Student: The nanobody covers a surface of helices and loops on the acyl carrier protein from Nostoc.

The target sequence is: MELENLQIDSTLKISEVLKTKVTVAEIQAWLISYLASALEIASDEIDVTLPLHSYGLDSSAAVSLTGDLGDFLECQLEPDLLIDYPTIEALAQHLGDIEEITL

The starting binder is: QLQLVETGGGLVKPGGSLRLSCVVSGFKLAHLVLAWVRQAPGKELEWVSTIAAFSGTTYYEDSVRGRFTISTDNAKNTLYLQMSSLKPEDTAVYYCARVRVINFYYVLGPDPWGQGTQVTVSS

Folding the sequences together gives this model.
Amino acid sequence: MELENLQIDSTLKISEVLKTKVTVAEIQAWLISYLASALEIASDEIDVTLPLHSYGLDSSAAVSLTGDLGDFLECQLEPDLLIDYPTIEALAQHLGDIEEITL
Amino acid sequence: QLQLVETGGGLVKPGGSLRLSCVVSGFKLAHLVLAWVRQAPGKELEWVSTIAAFSGTTYYEDSVRGRFTISTDNAKNTLYLQMSSLKPEDTAVYYCARVRVINFYYVLGPDPWGQGTQVTVSS
């Protein structure tokens, strides 16, 4: 799988500085912030080990979450990922362990 | 659609301070990774600082570390760059930009750029 080149010369210089891999911790932080915002609660009230459905996340919200996460990661994420990885901790670990994602 | 508007530039003497602002429209800033970049006359774009707004994690180019502070205000959907101990070498047009992810790597540049804000550090 090859990186997508966008043909913008000024950005290639900066991409060397920013060529850090997205980490499990960053994906987890993104998910915490997303859920806290959606629930209108503080981020420290989010327990990453609880199933997402325990926060009242319905199927529409699950589609929105995986869609928005996919937009952040620039990949297509199926909502059924939440069946196999139903907690923030499990989902972030799974996605952070992936070496490449086909665009 | 993402819109980024930079303000707060000006003329300042060496050793002085400025605070740049970048108002973000079309996206919740709290879900983004955002950067400041700058372009001095006749030079290529240079990365200055990045913040992952969802975690507060910050990154700085070596020449600005300890002098510049990147921050956000989620309620105002606004990114800031507090610049202090300014040097003539900091003279540039400053732009804010969204950092994208390509194949799990952070990449800057695919989104449209704003007009930027001029910072001039001169005696």

How are the candidates judged?

Tutor: Structures and outcomes alike are computed, with each substitution's effect inferred from a predicted interface rather than measured. Each candidate is built on the running best and compared with it. Numbering is sequential along each chain, not by an antibody scheme.

Student: What about p.Phe54Tyr with p.Tyr106Ser? Phe54, in CDR2, rests against the target's Glu26, Ala29, Trp30 and Phe72. Tyr106, in CDR3, meets target Thr20 and Val22 and hydrogen-bonds to Glu26.

Tutor: The candidate ranks lower, and its placement on the target is uncertain. Removing one ring or adding a hydroxyl to the other may be costly, but the effects cannot be separated.

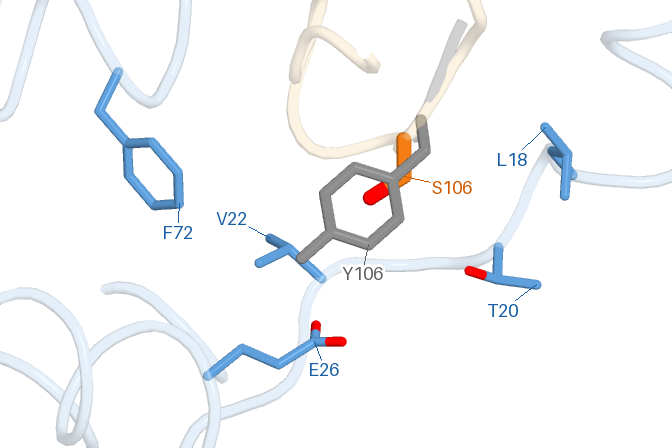
Binder p.Tyr106Ser near target Thr20, Val22 and Glu26, with the old side chain gray, the new one orange and target residues blue. Dashes in these pictures mark polar contacts in a single prediction; the text counts only contacts that most of the models share.

Student: And p.Ala30Gln with p.Val101Lys? Ala30, in CDR1, grazes target Ser33, while Val101, in CDR3, sits against target Val22, Phe72 and Leu73.

Tutor: The modelled interaction gets weaker, with no reliable arrangement to inspect. A charge among those hydrophobic residues is a plausible cause, though the glutamine may contribute.

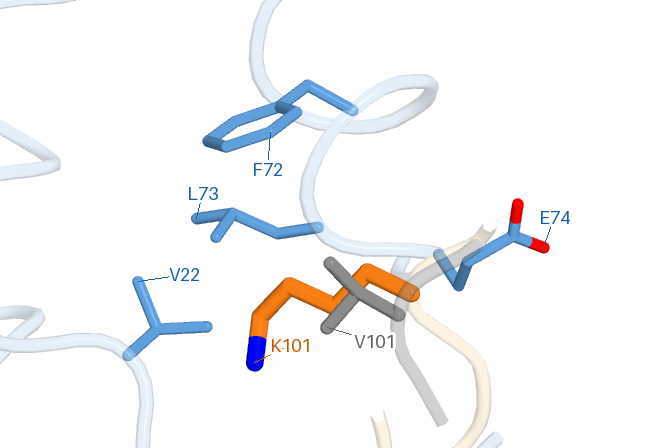
Binder p.Val101Lys, overlaid on the earlier pose, near target Val22, Phe72 and Leu73.

Student: How about p.Phe54Trp with p.Val101Ala, where both original residues touch target Phe72?

Tutor: This pair ranks lower, and its contacts cannot be trusted. Tryptophan might crowd the helix, or alanine might leave a gap.

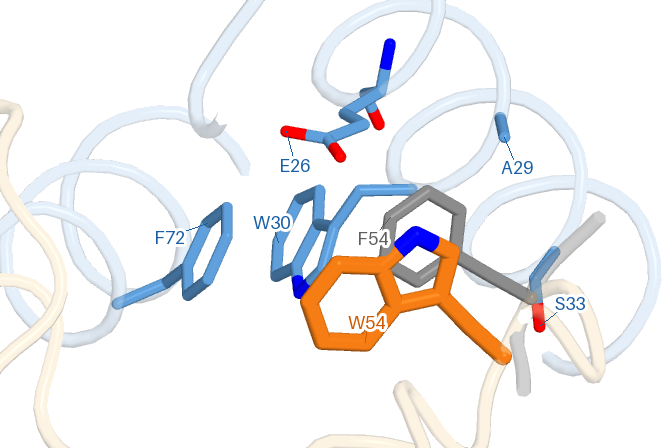
Binder p.Phe54Trp beside target Glu26, Ala29, Trp30 and Phe72.

Student: What comes of p.Phe104Ile with p.Tyr106Leu? In CDR3, Phe104 touches target Leu73 and Ile98 and pairs backbones with Val22, while Tyr106 has its bond to target Glu26.

Tutor: A weaker modelled interaction, without a dependable placement. Leucine cannot supply tyrosine's side-chain hydrogen bond, but losing either ring could also matter.

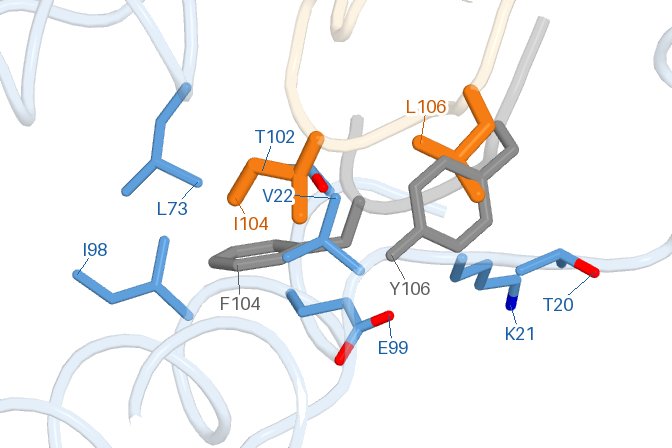
Binder p.Phe104Ile and p.Tyr106Leu near target Thr20, Val22, Leu73 and Ile98.

Student: And p.Ile102Arg with p.Phe104Asn? Unlike Phe104, Ile102 in CDR3 has no consistent partner.

Tutor: It ranks about level, so the start remains the running best. Arg102 finds no partner either. Asn104 keeps the backbone bond to target Val22, hydrogen-bonds to the backbones of Ile98 and Glu99, and touches Glu99 and Ile101. These contacts may offset the lost ring.

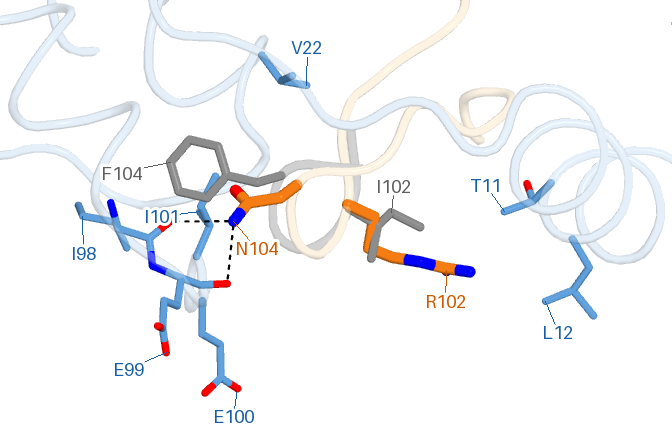
Binder p.Phe104Asn and p.Ile102Arg with target Val22, Ile98, Glu99 and Ile101.

Student: Ala52, in CDR2, makes no lasting contact. What does p.Ala52Leu do?

Tutor: It ranks higher and becomes the running best. Leu52 reaches target Glu26, the binder shifts, and its Tyr59 loses a hydrogen bond to that glutamate. The added packing probably outweighs that loss.

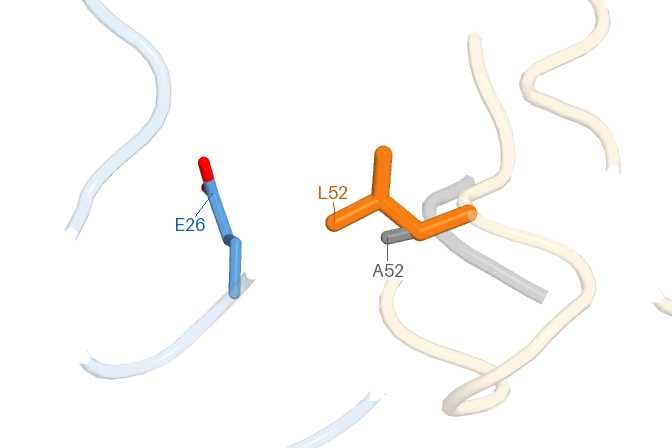
Binder p.Ala52Leu beside target Glu26.

Student: What about p.Asn103Leu in CDR3? The asparagine only brushes the target's Leu73, Ile101 and Leu103.

Tutor: The ranking hardly moves, and the substitution is not kept. The new leucine has no stable contact, although the binder resettles and its Tyr105 gains target Lys19. This side chain seems to contribute little.

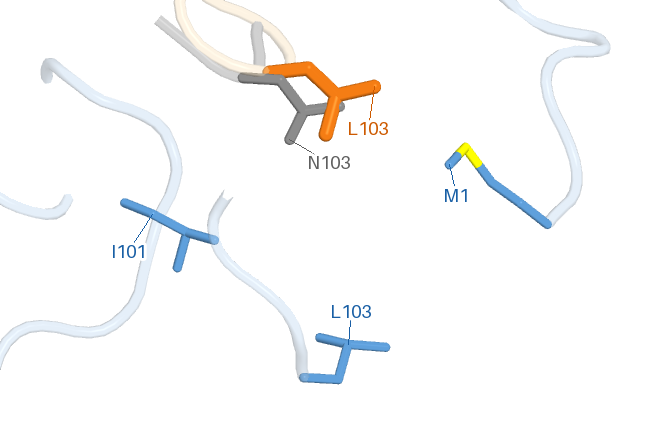
Binder p.Asn103Leu with target Met1, Ile101 and Leu103.

Student: Binder Phe104 now lies among target Lys21, Leu73, Cys75, Leu95, Ile98 and Ile101. How does p.Phe104Met fare?

Tutor: The modelled interaction gets stronger, giving a new running best. Met104 retains the backbone bond and nestles against target Val22 and Leu73, while a shift brings binder Arg100 against target Glu74. A flexible hydrophobic chain may let the loop seat better, even with a smaller footprint.

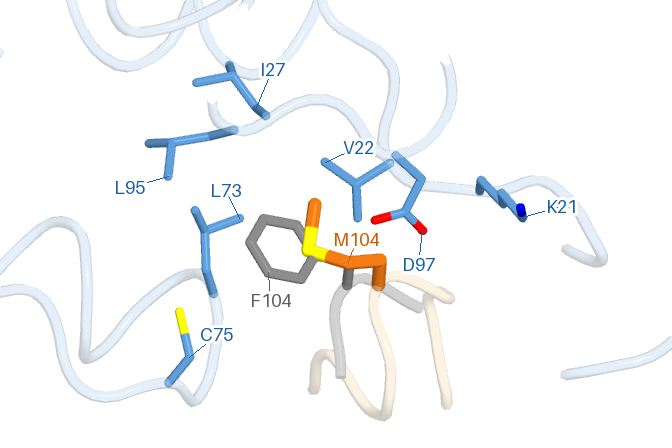
Binder p.Phe104Met among target Lys21, Val22, Leu73 and Leu95.

Student: And p.Leu108Gln, where the CDR3 leucine leans on target Ile14?

Tutor: That ranks lower. Gln108 still touches Ile14, but a polar amide likely suits it less well. Elsewhere, binder Met104 trades packing against target Val22 for Lys21, and binder Lys28 gains a hydrogen bond to target Ser37.

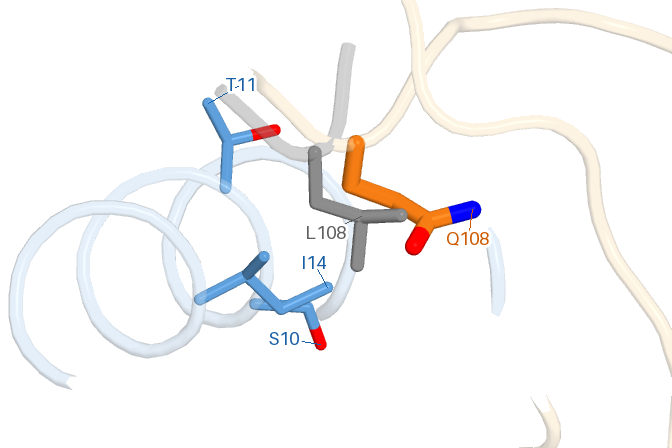
Binder p.Leu108Gln near target Ser10, Thr11 and Ile14.

Student: Ser55, in CDR2, just skims target Ala29. What happens with p.Ser55Phe?

Tutor: The candidate ranks far lower, and no trustworthy placement emerges. There may be no room for a ring so near the helix, since light contact need not mean free space.

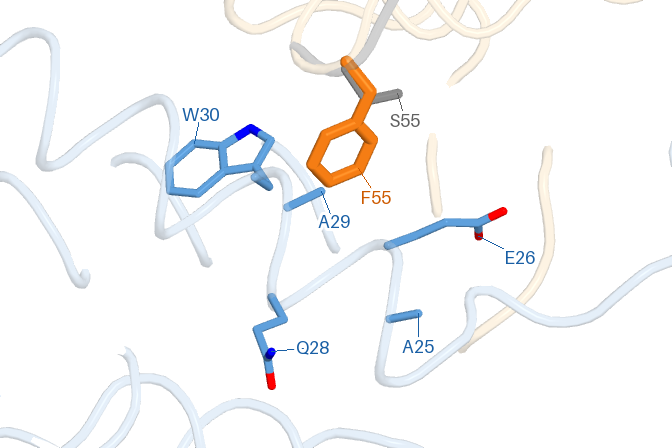
Binder p.Ser55Phe, overlaid on the earlier pose, near target Ala25, Glu26 and Ala29.

Student: How about p.Met104His, replacing the methionine against target Val22 and Leu73?

Tutor: The modelled interaction weakens. His104 keeps the backbone bond but rests on target Ile98 instead. As the binder shifts, its His31 and Arg100 lose packing against target Trp30 and Glu74, respectively. The rigid polar ring probably cannot reproduce methionine's fit.

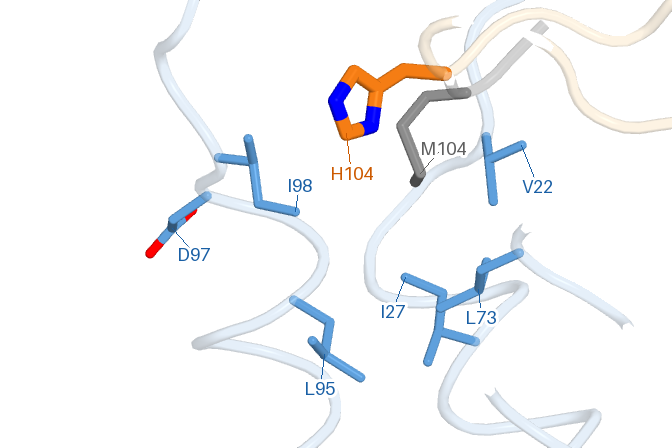
Binder p.Met104His with target Val22, Leu73 and Ile98.

Student: And p.Val107Leu, at a CDR3 position with no regular contact?

Tutor: The rank is essentially unchanged, so valine stays. Leu107 reaches target Ser15 as the binder shifts, but this contact apparently adds little.

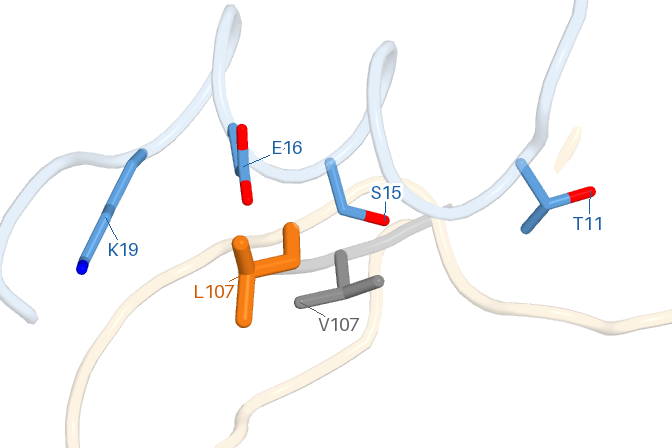
Binder p.Val107Leu near target Ser15, Glu16 and Lys19.

Student: Tyr105, in CDR3, lies along target Lys19, Thr20 and Lys21. What does p.Tyr105Lys do?

Tutor: The modelled interaction gets much weaker. Lys105 touches only Thr20, and binder Arg100 loses its packing against target Glu74. A ring can lie along the carbon chains of the target's lysines, whereas another lysine probably covers less and is repelled.

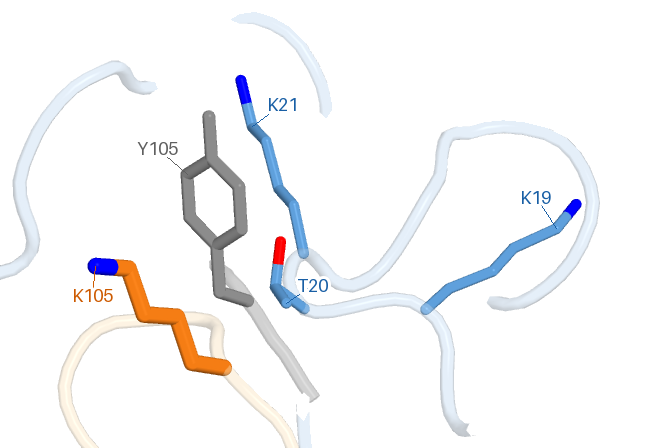
Binder p.Tyr105Lys beside target Lys19, Thr20 and Lys21.

Student: What about p.Arg100Lys with p.Val101Trp? Arg100, in CDR3, forms a salt bridge with target Glu74, and Val101 still meets target Val22, Phe72 and Leu73.

Tutor: Together they rank far lower. Lys100 keeps the bridge, and Trp101 adds target Glu26 and Ile27 to its contacts. Yet the binder moves and, despite gains elsewhere, its His31 loses hold of target Trp30 and Tyr34. Tryptophan's bulk may lever CDR1 away, though neither substitution is tested alone.

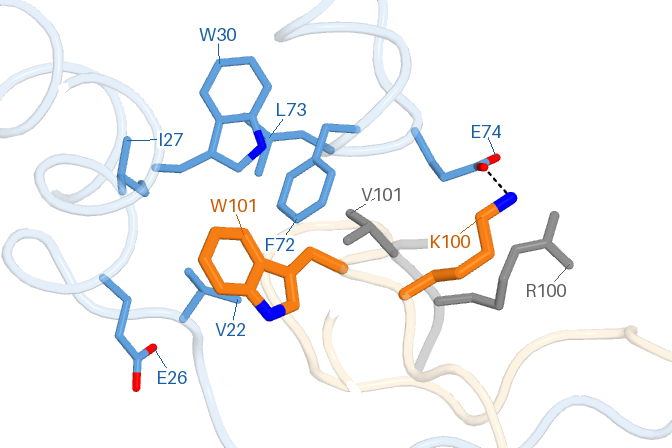
Binder p.Val101Trp and p.Arg100Lys near target Val22, Phe72 and Glu74, with the old binder overlaid on the new pose.

Student: And p.His31Leu with p.Pro110Gln? His31, in CDR1, touches target Trp30 and Tyr34, with a backbone hydrogen bond to Trp30. Pro110, in CDR3, has no persistent contact.

Tutor: This candidate ranks higher, and both substitutions enter the running best. Leu31 keeps those contacts and adds target Ser33, while Gln110 has no partner. With a shift, binder Lys28 bonds to target Ser37, and binder Thr50 and Arg100 lose packing against target Leu18 and Glu74, respectively. Leucine plausibly suits the aromatic patch, but the credit belongs to the pair.

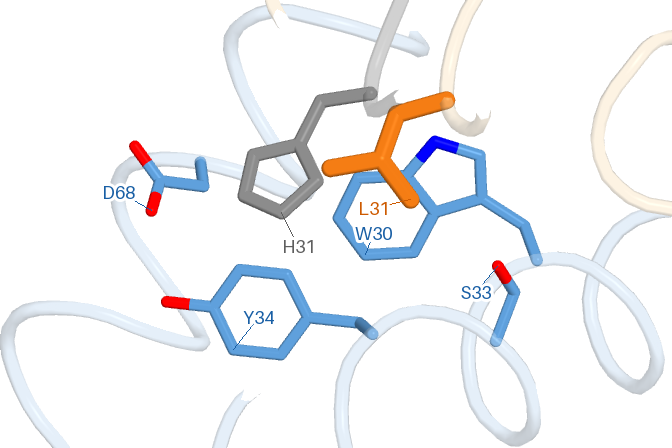
Binder p.His31Leu beside target Trp30, Ser33 and Tyr34.

Student: With Leu31 against target Trp30, Ser33 and Tyr34, how does p.Leu31Ile compare?

Tutor: It ranks lower. Ile31 keeps the aromatic contacts and backbone bond but loses Ser33. The binder shifts, its Ala30 bonding to target Ser33 and its Val101 meeting target Phe72. Since the two residues are isomers, branching nearer the backbone probably fits less well.

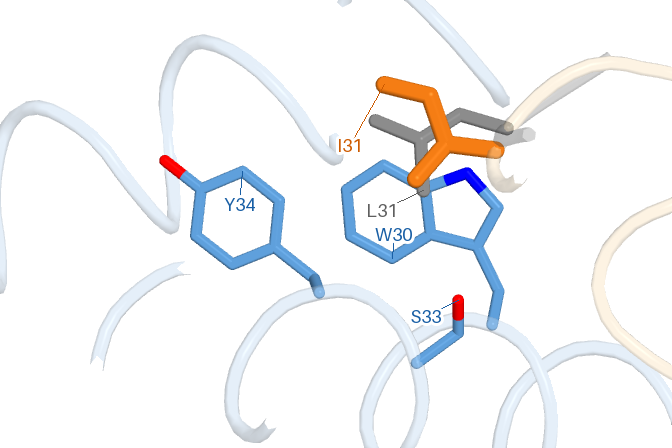
Binder p.Leu31Ile beside target Trp30, Ser33 and Tyr34.

Student: What of p.Arg100Glu, at the salt bridge to target Glu74?

Tutor: The modelled interaction gets weaker. Glu100 puts a negative charge near Glu74, so repulsion likely replaces attraction. Binder Val101 picks up target Phe72 in the accompanying shift.

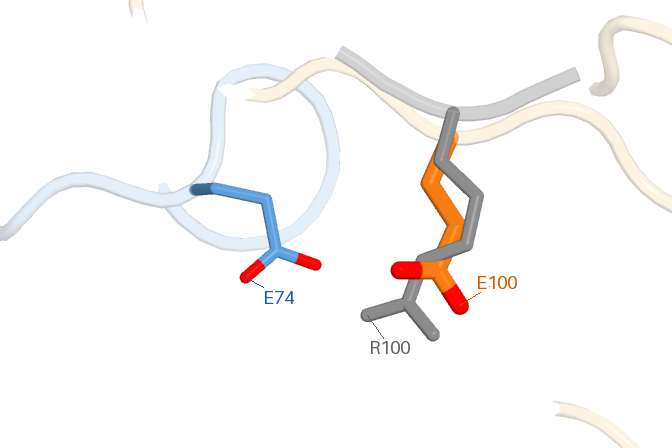
Binder p.Arg100Glu beside target Glu74.

Student: And p.Arg100Asn with p.Tyr106Ile? Arg100 has that bridge, while Tyr106 touches target Thr20, Val22 and Glu26, bonding to Glu26 and pairing backbones with Thr20.

Tutor: The pair ranks lower. Asn100 has no steady partner. Ile106 keeps the backbone pairing and touches target Leu18, Thr20 and Val22, but loses Glu26, which bonds to binder Ser55 and Thr57 instead. Binder Met104 also loses packing against target Val22. Either the missing bridge or the missing tyrosine could explain the drop.

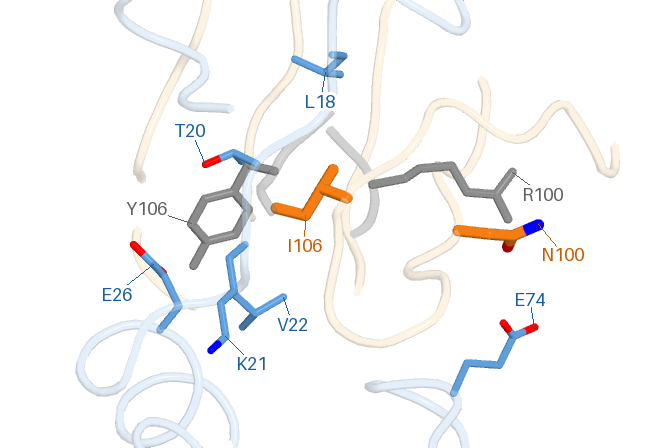
Binder p.Tyr106Ile and p.Arg100Asn with target Thr20, Val22, Glu26 and Glu74.

Student: Which design is best overall?

Tutor: The one carrying p.Ala52Leu, p.Phe104Met, p.His31Leu and p.Pro110Gln. It ranks far higher than the start, and its interface is predicted with confidence.

Its sequence is: QLQLVETGGGLVKPGGSLRLSCVVSGFKLALLVLAWVRQAPGKELEWVSTILAFSGTTYYEDSVRGRFTISTDNAKNTLYLQMSSLKPEDTAVYYCARVRVINMYYVLGQDPWGQGTQVTVSS

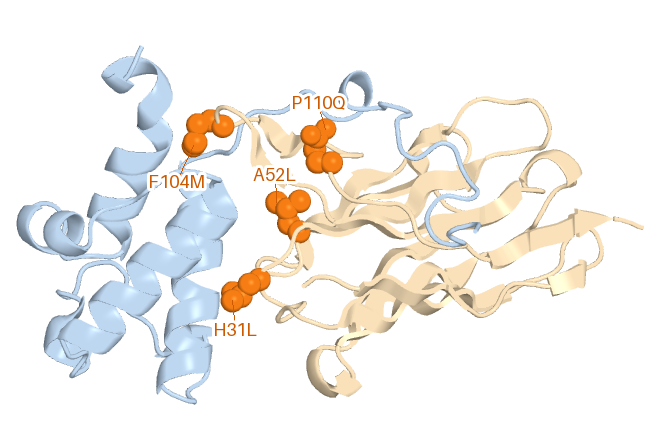
The whole final complex, with the target pale blue, the binder pale orange and side chains that differ from the start as orange spheres.

Student: So what does this target want from a binder?

Tutor: The predictions favor a CDR3 that pairs backbones with target Thr20 and Val22 and surrounds those bonds with well-fitted side chains. That means methionine at binder position 104, a ring at 105 along the target's lysines, a hydrophobic residue at 108 against target Ile14, and a positive charge at 100 facing target Glu74. In the other loops, they favor leucine at 52 against target Glu26, and leucine over isoleucine at 31 against target Trp30 and Tyr34. Binder Phe54, Val101 and Tyr106 also look worth keeping, though the evidence comes only from paired substitutions.

The predictions disfavor a bulky ring at binder position 55, lysine at 105, an acid at 100, histidine at 104, glutamine at 108 and, less certainly, charge or great bulk at 101. They appear to reward matching shape and charge more than simply adding contacts.